Target, DUF6697 domain-containing protein (bacterial): MFDKTKSYARKEIQELVGGEIQTYLPQKNKRILAGCFNRELNPDCPSQVQAGNAGKVTTKAELLISQPDNVFPVFIKPNESSRLYKYIGQYSCLGGTNEQSVLDQAESKSGRYGELSYVFDLQEVE
Starting binder, a nanobody: QVQLQESGGGLVQAGGSLRLSCAASGSIRSNNAMGWYRQAPGKQREFVAISVGDITNDAGSVKGRFTISRDNAKNTVYLQMNSLEPEDTAVYYCNVQRNFVQYWGQGTQVTVSA

The two are predicted to dock like this:
Amino acid sequence: MFDKTKSYARKEIQELVGGEIQTYLPQKNKRILAGCFNRELNPDCPSQVQAGNAGKVTTKAELLISQPDNVFPVFIKPNESSRLYKYIGQYSCLGGTNEQSVLDQAESKSGRYGELSYVFDLQEVE
Amino acid sequence: QVQLQESGGGLVQAGGSLRLSCAASGSIRSNNAMGWYRQAPGKQREFVAISVGDITNDAGSVKGRFTISRDNAKNTVYLQMNSLEPEDTAVYYCNVQRNFVQYWGQGTQVTVSA
């Protein structure tokens, strides 16, 4: 279905998986359909993802954490200026936390001090 | 460390209801994920329901028959199980996620007779 050697525009991802186009965790009917992450903001993705503290972003993280049986494709762009994502694989969410000590450690890696609501872990399926 | 104690299991006729409880000890915040899994004989442990923040979710296999709820003041999560079927027979385990560690209870047996 997805090709690890191909780059995908965000709209192309939305056409293939559905859901919203302006979010890192597009969903439909309360099911997360993909992860679309920026490596610059998430130096440890896909293994660990830092969710910002805006209300909609927080809700998406909680929704994903609530779906331990969901398997979804992950796409990563290298930086903010890139319009293209690379397909990384199929992943499931192992869980997440908003414990301040974990947020503080994650923030120190990305420089996103005071900007996080959750950190969640993903595992490649297969 | 987190310790979990399930209660409320037992034997019930098909179509009946049970309410499971799980009290957590230790340092648990309202937005730590708490939930329920089950394992039937000869089968893998499977997800049943989870509560995290204001979000709840349940597995398709329980299809709105089960409702998870939570009392954060008591560090307790509940599973209301309605319209029970023999296929729901399993050991039900409470689960809490904290700092990427999964904590499990000892389990409570639910047996649904035809």

Numbering is sequential along each chain, so the nanobody numbers follow no antibody scheme. Every structure and every outcome below comes from a model's prediction, not from a laboratory measurement.

The site on the target combines a helix face (Glu62, Leu63, Ile65, Ser66), the loop after it (Pro68, Asp69), a strand running from Leu94 to Thr97, and nearby Asn98, Glu99, Val102, Tyr118 and Asp121. In the starting model, binder CDR2 covers the helix through Ile50, Val52, Ile55 and Asn57. CDR3 meets the strand: the side chains of Gln97 and Gln102 hydrogen-bond to the backbone of Gly96 and Leu94, while Phe100 sits among Gly96, Thr97, Val102 and Asp121. Framework Phe47 rests against Pro68 and Asp69.

### Candidate 1: Phe100 to Leu, Gln102 to His

Both substitutions are in CDR3. In the baseline, Phe100 contacts target Gly96, Thr97, Val102, Val119, Phe120 and Asp121, and Gln102 hydrogen-bonds to the backbone of Leu94. The pair is a better predicted binder and becomes the baseline. Leu100 gives up Val119 and Phe120 but keeps the other four contacts, and His102 keeps the bond to Leu94. A smaller nonpolar side chain may simply fit well here, though the two changes are not separated.

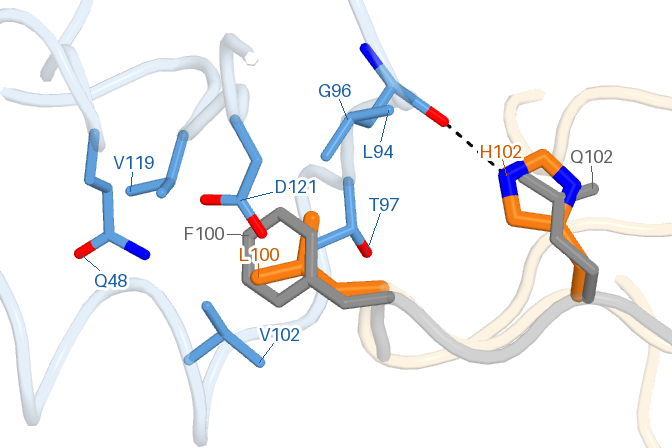
Phe100 to Leu and Gln102 to His, with old side chains in gray, new ones in orange and target residues, including Leu94, Gly96, Thr97 and Val102, in blue. Only one of the repeated predictions is pictured each time, with dashes for its possible hydrogen bonds; the text goes by what most predictions agree on, which may be fewer bonds.

### Candidate 2: Arg29 to Lys, Ile50 to Val, Gly53 to Asn

Arg29 in CDR1 only grazes Glu99. In CDR2, Ile50 lies against Ser66 and Gly53 makes slight contact with Glu62. The trio is far inferior by the score, so the baseline stays. Val50 still reaches Ser66, and Asn53 even gains a hydrogen bond to Glu62, but Lys29 finds no lasting partner, and binder Asn99 and Leu100 both lose Val102. Those losses look too modest to explain so large a drop.

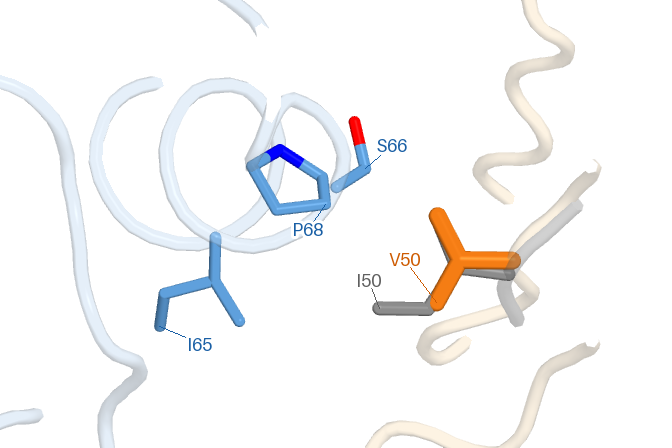
Ile50 to Val, near target Ile65, Ser66 and Pro68.

### Candidate 3: Asn32 to Lys, Gln97 to Asp

Asn32 in CDR1 hydrogen-bonds to Glu99, and Gln97 in CDR3 to the backbone of Gly96. Together, the substitutions are predicted to be deleterious, and the baseline holds. Lys32 does form a salt bridge with Glu99, and Asp97 keeps its bond to Gly96 while touching Gly95. However, Asn31 loses its hydrogen bond to Asn98, and Leu100 loses Val102. The new charge pairing apparently does not pay for what shifts around it.

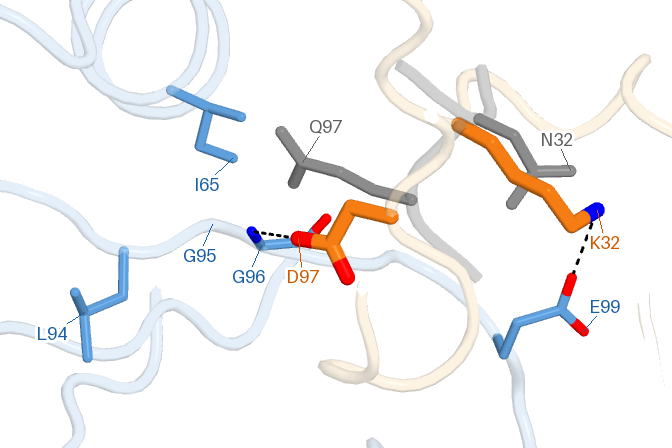
Asn32 to Lys and Gln97 to Asp, with target Gly95, Gly96 and Glu99 among the residues drawn.

### Candidate 4: Ile50 to Ser, Ile55 to Glu

Both CDR2 isoleucines face the helix, Ile50 at Ser66 and Ile55 at Glu62 and Leu63. This is a far poorer predicted binder, and it is not kept. The model gives no trustworthy placement for it, so its contacts cannot be read. Two nonpolar side chains become polar at once, and Glu55 would bring negative charge towards Glu62, which is a plausible reason for the failure.

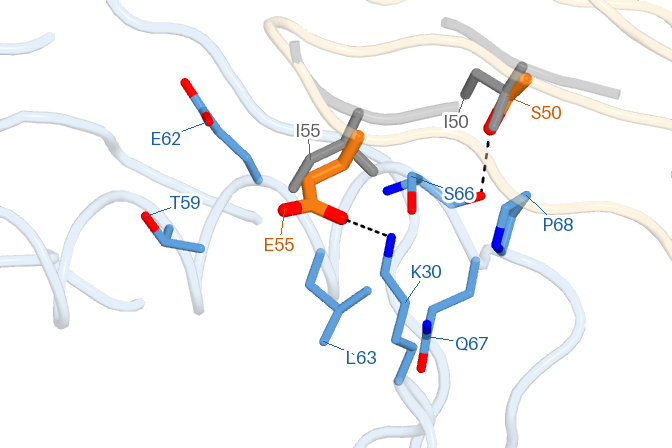
Ile50 to Ser and Ile55 to Glu, near target Glu62, Leu63 and Ser66.

### Candidate 5: Arg29 to Ser, Val52 to Ile, Arg98 to Lys

Arg29 (CDR1) and Arg98 (CDR3) each make only marginal contact with Glu99, while Val52 (CDR2) touches Glu62 and Ser66. The trio is superior by the score, and all three substitutions carry forward. Ile52 now contacts Glu62, Ile65 and Tyr118, and Lys98 forms a salt bridge with Glu99. Asn31 gains hydrogen bonds to Glu62 and Tyr118, while Ser29 touches nothing steadily. Added nonpolar contact and a charge pair are likely contributors, though their shares are unknown.

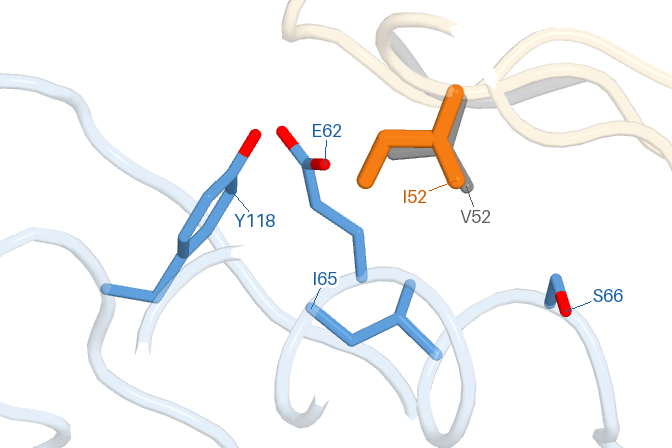
Val52 to Ile, near target Glu62, Ile65, Ser66 and Tyr118.

### Candidate 6: Asn57 to Phe, Leu100 to Ile

Asn57 in CDR2 sits on Ser66 and hydrogen-bonds to its backbone; Leu100 contacts Gly96, Thr97, Val102 and Asp121. The substitutions are predicted to be strongly deleterious, and the baseline stands. The modelled placement is unreliable, so there are no new contacts to interpret. Phe57 cannot make the side-chain hydrogen bond that Asn57 makes, which may be part of the problem.

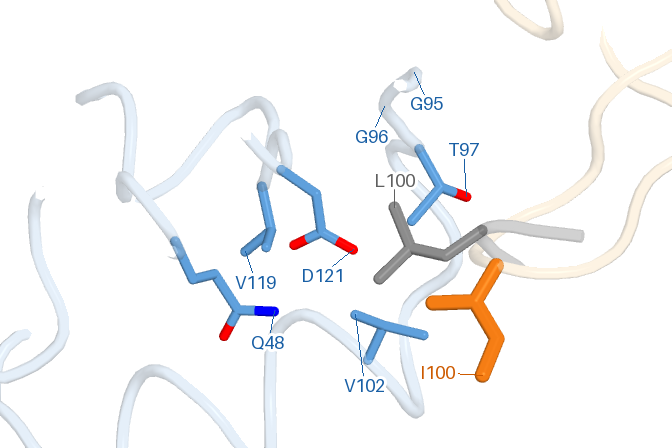
Leu100 to Ile, laid onto the earlier design's pose, near target Gly96, Thr97, Val102 and Asp121.

### Candidate 7: Asn32 to Asp, Gly53 to Ser, Asn99 to Ala

Asn32 hydrogen-bonds to Glu99, Gly53 lightly touches Glu62, and Asn99 in CDR3 lies against Glu99. The combination is a better predicted binder and becomes the baseline. Ser53 now sits firmly against Glu62, and the backbone of Ala99 hydrogen-bonds to Thr97. There are costs: Asp32 and Asp54 place negative charge near Glu99 and Glu62, and Asn31 loses its bond to Glu62. The gains presumably outweigh these, but no single substitution can claim the result.

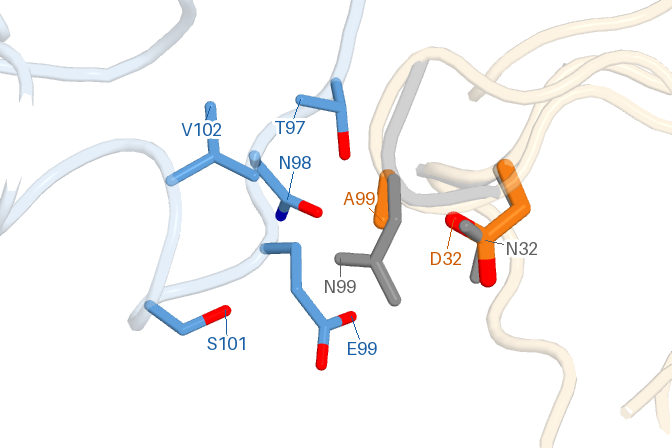
Asn32 to Asp and Asn99 to Ala, near target Thr97, Asn98, Glu99 and Val102.

### Candidate 8: Ala33 to His, Ile55 to Lys

Ala33 in CDR1 just reaches Ile65, while Ile55 contacts Glu62 and Leu63. This pair is far inferior by the score and is dropped. Lys55 gains a salt bridge with Glu62 but gives up Leu63. His33 makes only faint contacts, and Asn31 loses both Asn98 and Tyr118. A charge pair seems a poor trade for nonpolar contact at 55, although the larger residue at 33 may also contribute.

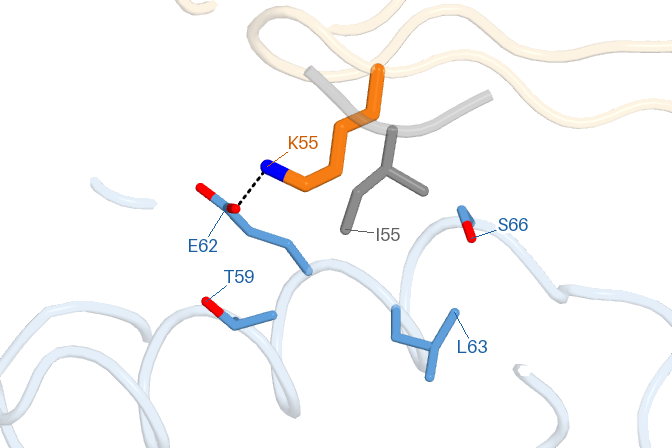
Ile55 to Lys, near target Thr59, Glu62, Leu63 and Ser66.

### Candidate 9: Ile52 to Ala, Leu100 to Ile, His102 to Phe

Ile52 touches Glu62, Ile65 and Tyr118, Leu100 covers Gly96, Thr97, Val102 and Asp121, and His102 hydrogen-bonds to the backbone of Leu94. The result is a much poorer predicted binder, and the baseline is unchanged. Its pose is too uncertain to read. Ala52 offers less nonpolar surface and Phe102 cannot supply a side-chain hydrogen bond, so losses at both ends of the site are plausible.

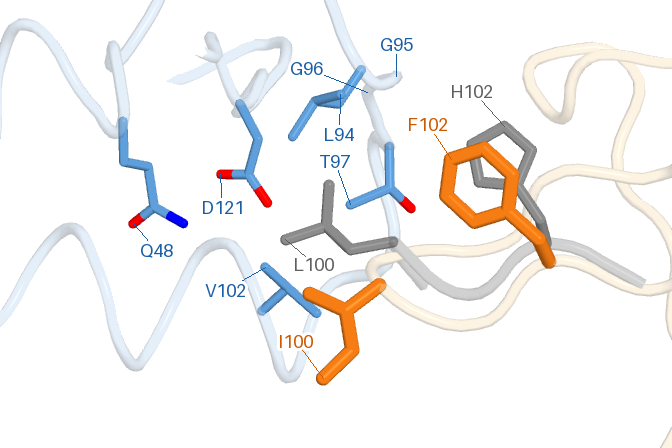
Leu100 to Ile and His102 to Phe, laid onto the earlier design's pose, near target Leu94, Gly96, Thr97 and Val102.

### Candidate 10: Ile55 to Gly, Ala59 to Lys

Ile55 contacts Glu62 and Leu63; Ala59, at the end of CDR2, makes only slight contact with Asp69. The pair is predicted to be highly deleterious and goes no further. Gly55 has no side chain to reach the helix, and its contacts vanish. Lys59 ends up loosely beside Lys30 and Gln67, next to a like charge. Ser53 also leaves Glu62, and Asn57 loses its bond to the Ser66 backbone.

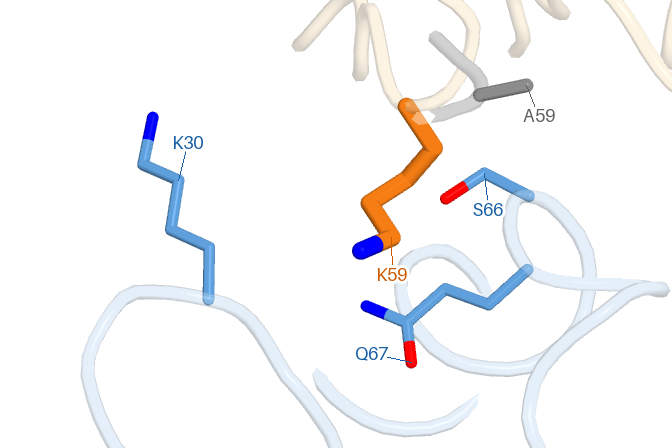
Ala59 to Lys, with the old binder laid onto the new pose, near target Lys30, Ser66 and Gln67.

### Candidate 11: Ser53 to Phe, Ile55 to Leu, Ala99 to Asn

Ser53 lies on Glu62, Ile55 on Glu62 and Leu63, and Ala99 on Glu99, with its backbone bonded to Thr97. By the score this trio is inferior, and the baseline remains. Phe53 adds Ile65 and Tyr118, and Asn99 still hydrogen-bonds to Thr97. But Leu55 moves to Ser66, and Asn31 loses Asn98 and Tyr118. The bulky Phe53 may be what disturbs its neighbors.

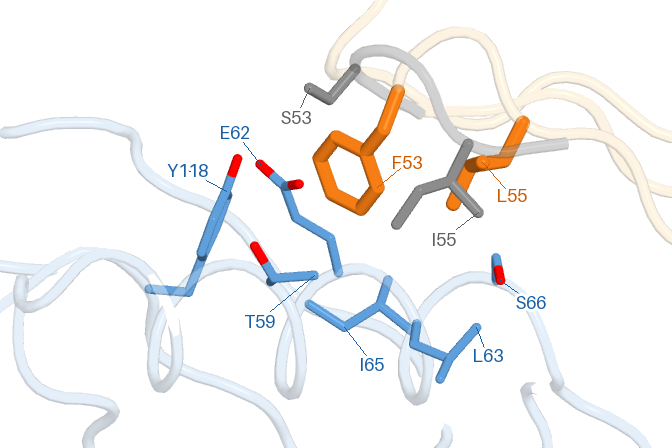
Ser53 to Phe and Ile55 to Leu, near target Glu62, Leu63, Ile65, Ser66 and Tyr118.

### Candidate 12: Ile52 to Tyr, Ser53 to Ala, Lys98 to Ser

Ile52 contacts Glu62, Ile65 and Tyr118, Ser53 rests on Glu62, and Lys98 holds a salt bridge with Glu99. This is a far poorer predicted binder, so nothing is carried over. Tyr52 and Ala53 keep the same partners, but Ser98, having no charge, loses the salt bridge. Asn31 again loses Asn98 and Tyr118. The missing charge pair is a likely factor, not a proven one.

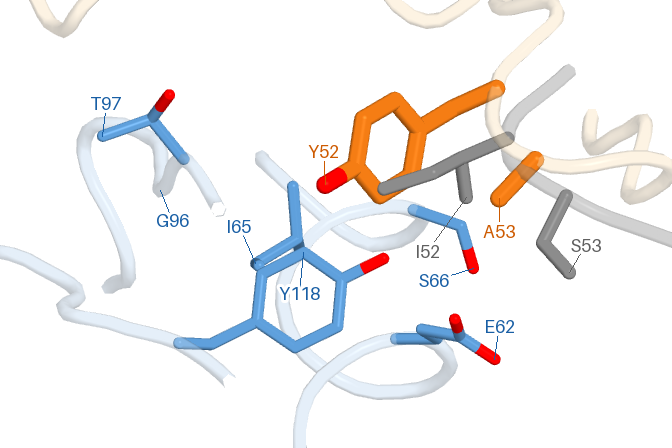
Ile52 to Tyr and Ser53 to Ala, near target Glu62, Ile65 and Tyr118.

### Candidate 13: Asn57 to Tyr, Gln97 to Phe

Each old side chain hydrogen-bonds to target backbone, Asn57 at Ser66 and Gln97 at Gly96. The pair is far inferior by the score and is set aside. Tyr57 spreads over Ser66 and Gln67, and Phe97 over Gly95 and Gly96, but both backbone bonds disappear. Ile52 and Ser53 also leave Glu62, and Ile55 leaves Leu63. Aromatic surface does not seem to replace the lost polar contacts.

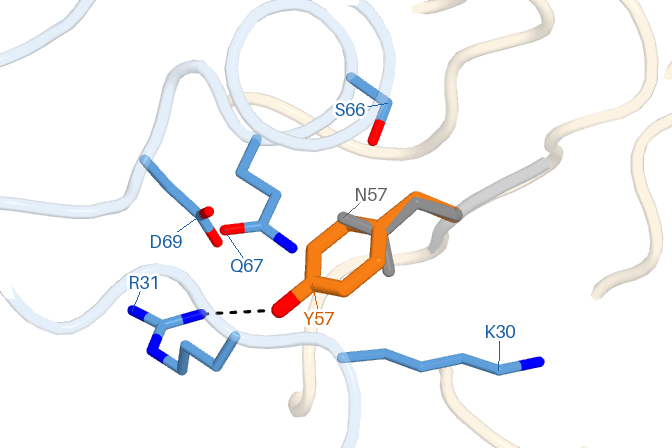
Asn57 to Tyr, near target Lys30, Arg31, Ser66, Gln67 and Asp69.

### Candidate 14: Ser53 to Asp, Asn57 to Tyr, Ala59 to Val

Ser53 sits on Glu62, Asn57 bonds to the Ser66 backbone, and Ala59 lightly meets Asp69. Together the changes are predicted to be severely deleterious, and the baseline holds. No dependable pose emerges, so the contacts explain nothing directly. Asp53 would put negative charge near Glu62, a reasonable suspect among three.

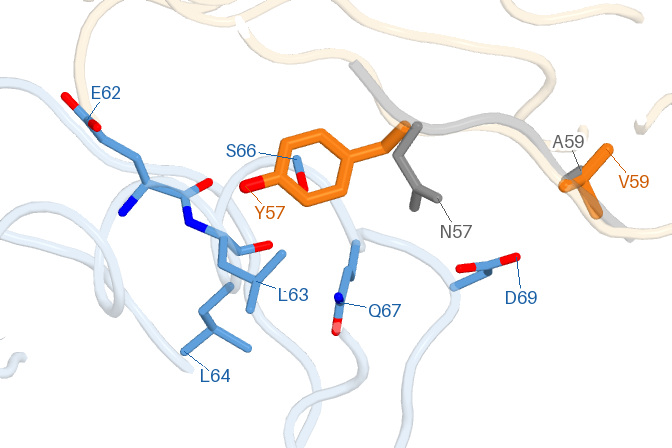
Asn57 to Tyr and Ala59 to Val, laid onto the earlier design's pose, near target Ser66, Gln67 and Asp69.

### Candidate 15: Asn31 to Ser, Asp32 to Glu, Ala33 to Phe

All three are in CDR1. Asn31 hydrogen-bonds to Asn98 and Tyr118, Asp32 sits unfavorably near Glu99, and Ala33 just meets Ile65. The outcome is a far poorer predicted binder, which is not adopted. Ser31 keeps only Asn98, Glu32 keeps the charge clash, and Phe33 gains firm contact with Ile65. Meanwhile Ser53 leaves Glu62 and Ile55 leaves Leu63, perhaps because the large Phe33 crowds CDR2.

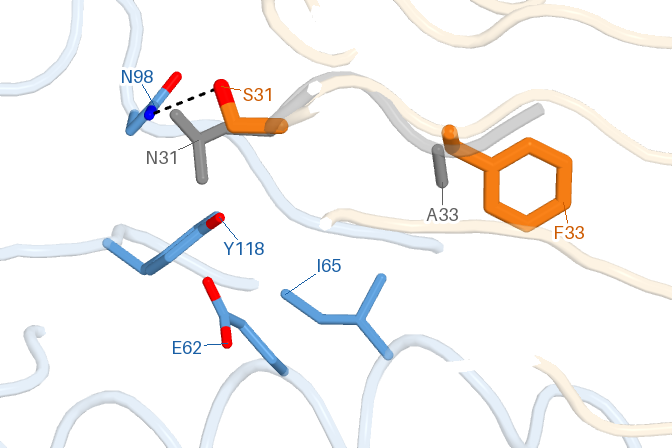
Asn31 to Ser and Ala33 to Phe, near target Glu62, Ile65, Asn98 and Tyr118.

### Candidate 16: Asn31 to Leu, Ser53 to Asp, Asn57 to Gln

Asn31 bonds to Asn98 and Tyr118, Ser53 touches Glu62, and Asn57 bonds to the Ser66 backbone. This combination is far inferior by the score, and the baseline stays put. Leu31 and Asp53 hold no steady contact, while Gln57 touches Ser66 and Gln67 without the backbone bond. Leu31 has no polar side chain to offer, and the longer Gln57 seems not to replace Asn.

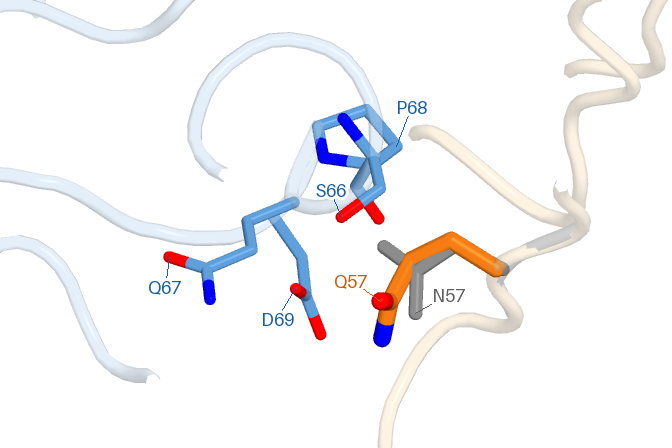
Asn57 to Gln, with the old binder laid onto the new pose, near target Ser66, Gln67, Pro68 and Asp69.

### Candidate 17: Ile50 to Leu, Ile55 to Val

Ile50 rests on Ser66, and Ile55 on Glu62 and Leu63. The pair is predicted to be neutral, and the baseline is retained. Leu50 and Val55 keep exactly those partners, and Asp54 moves away from Glu62. All four side chains are nonpolar, which probably explains why so little changes.

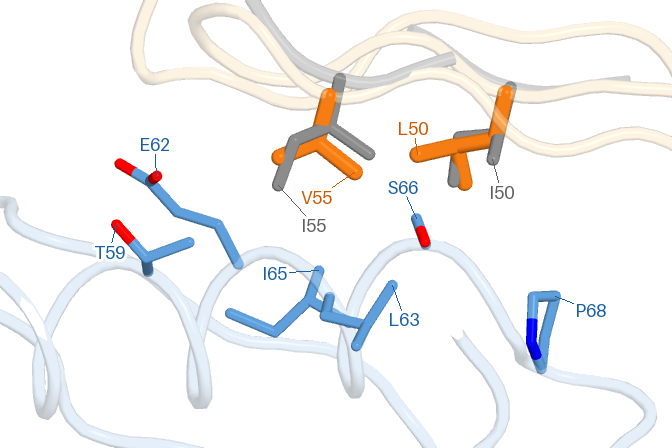
Ile50 to Leu and Ile55 to Val, near target Glu62, Leu63, Ser66 and Pro68.

### Candidate 18: Ile55 to Ser, Leu100 to Ile

Ile55 covers Glu62 and Leu63; Leu100 covers Gly96, Thr97, Val102 and Asp121. The two substitutions are predicted to be very deleterious, and neither is kept. Ser55 makes only glancing contacts, and Ile100 retains Thr97 and Asp121 but loses Gly96 and Val102. Nonpolar contact shrinks in both places, a likely reason for the drop.

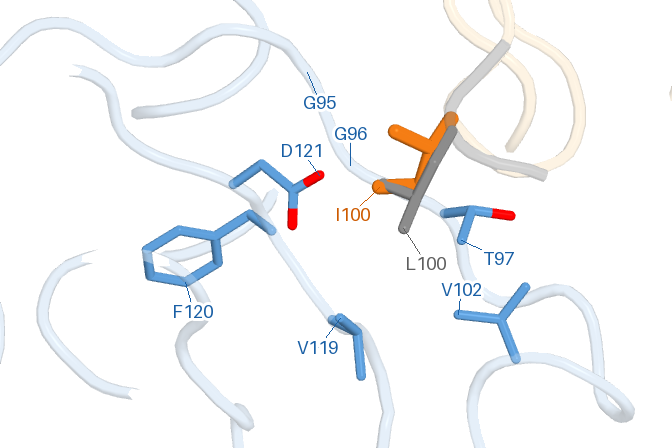
Leu100 to Ile, near target Gly96, Thr97, Val102 and Asp121.

### Candidate 19: Asn31 to Ser, Ala33 to Ser, Gln97 to Arg

Asn31 bonds to Asn98 and Tyr118, Ala33 lightly meets Ile65, and Gln97 bonds to the Gly96 backbone. The trio is a far poorer predicted binder and is rejected. Ser31 keeps its bond to Asn98 and touches Tyr118, Ser33 contacts nothing steadily, and Arg97 lies along Leu94 and Gly95 without the Gly96 bond. Losing that bond may matter most, but the trio does not isolate it.

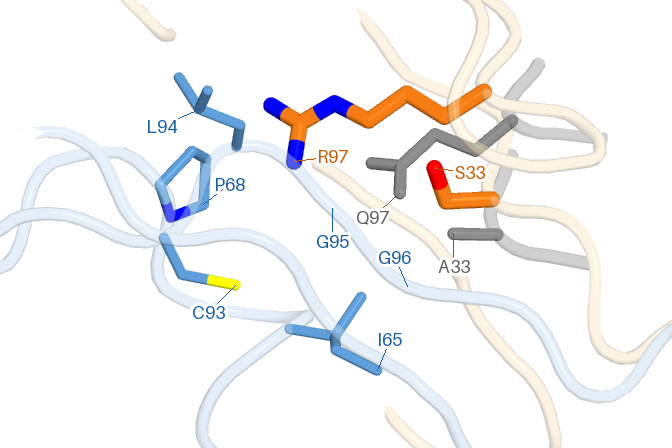
Ala33 to Ser and Gln97 to Arg, near target Ile65, Leu94, Gly95 and Gly96.

### The best design

The best predicted binder is candidate 7, which combines the substitutions of candidates 1, 5 and 7. It is far superior to the starting design by the score, and its modelled interface is confident.

Final binder: QVQLQESGGGLVQAGGSLRLSCAASGSISSNDAMGWYRQAPGKQREFVAISISDITNDAGSVKGRFTISRDNAKNTVYLQMNSLEPEDTAVYYCNVQKALVHYWGQGTQVTVSA

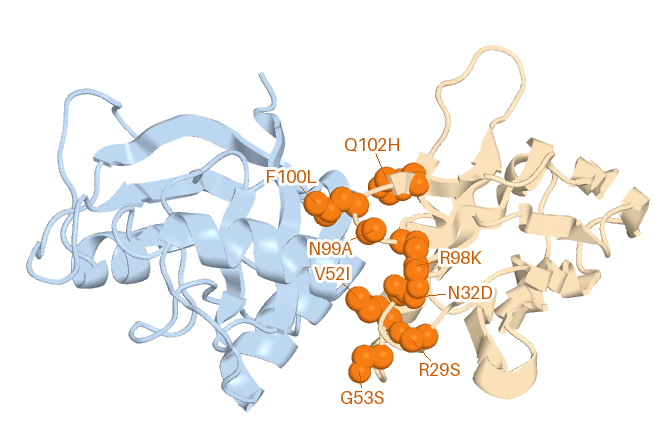
The whole final complex, with the target in pale blue, the binder in pale orange and the side chains that differ from the start as orange spheres.

### What this target wants from a binder

The predictions favor a nonpolar CDR2 face against the target helix. Position 55 wants a branched nonpolar side chain: Ile serves, and Val is neutral alongside Leu50. Glu, Lys, Gly and Ser at 55 all appear in strongly losing combinations, and Leu in a milder loss. At 50, Ile or Leu suits Ser66. At 52, Ile is the best choice seen, while Ala and Tyr occur only in losing sets.

Polar side chains matter where the target offers backbone. Asn57 to Ser66 and Gln97 to Gly96 look worth keeping, since every replacement tried at either position belongs to a losing candidate. Position 102 needs a hydrogen-bonding side chain for Leu94, a role both His and Gln fill. Asn31, which reaches Asn98 and Tyr118, also looks worth preserving.

In CDR3, Leu100 suits the patch around Gly96, Thr97 and Val102. Ile there fails in three different combinations, though never alone. Lys98 pairs with Glu99, and a small Ala99 is compatible with a backbone bond to Thr97.

The predictions advise against bulk at 33 and against trading nonpolar contact at 55 for a salt bridge. Extra negative charge near Glu62 is also suspect, but charge alone is an unreliable guide: Lys32 pairs with Glu99 in a losing candidate, while Asp32 sits near that same residue in the best one. Most substitutions arrive in groups, so these preferences are best treated as hypotheses to test one at a time.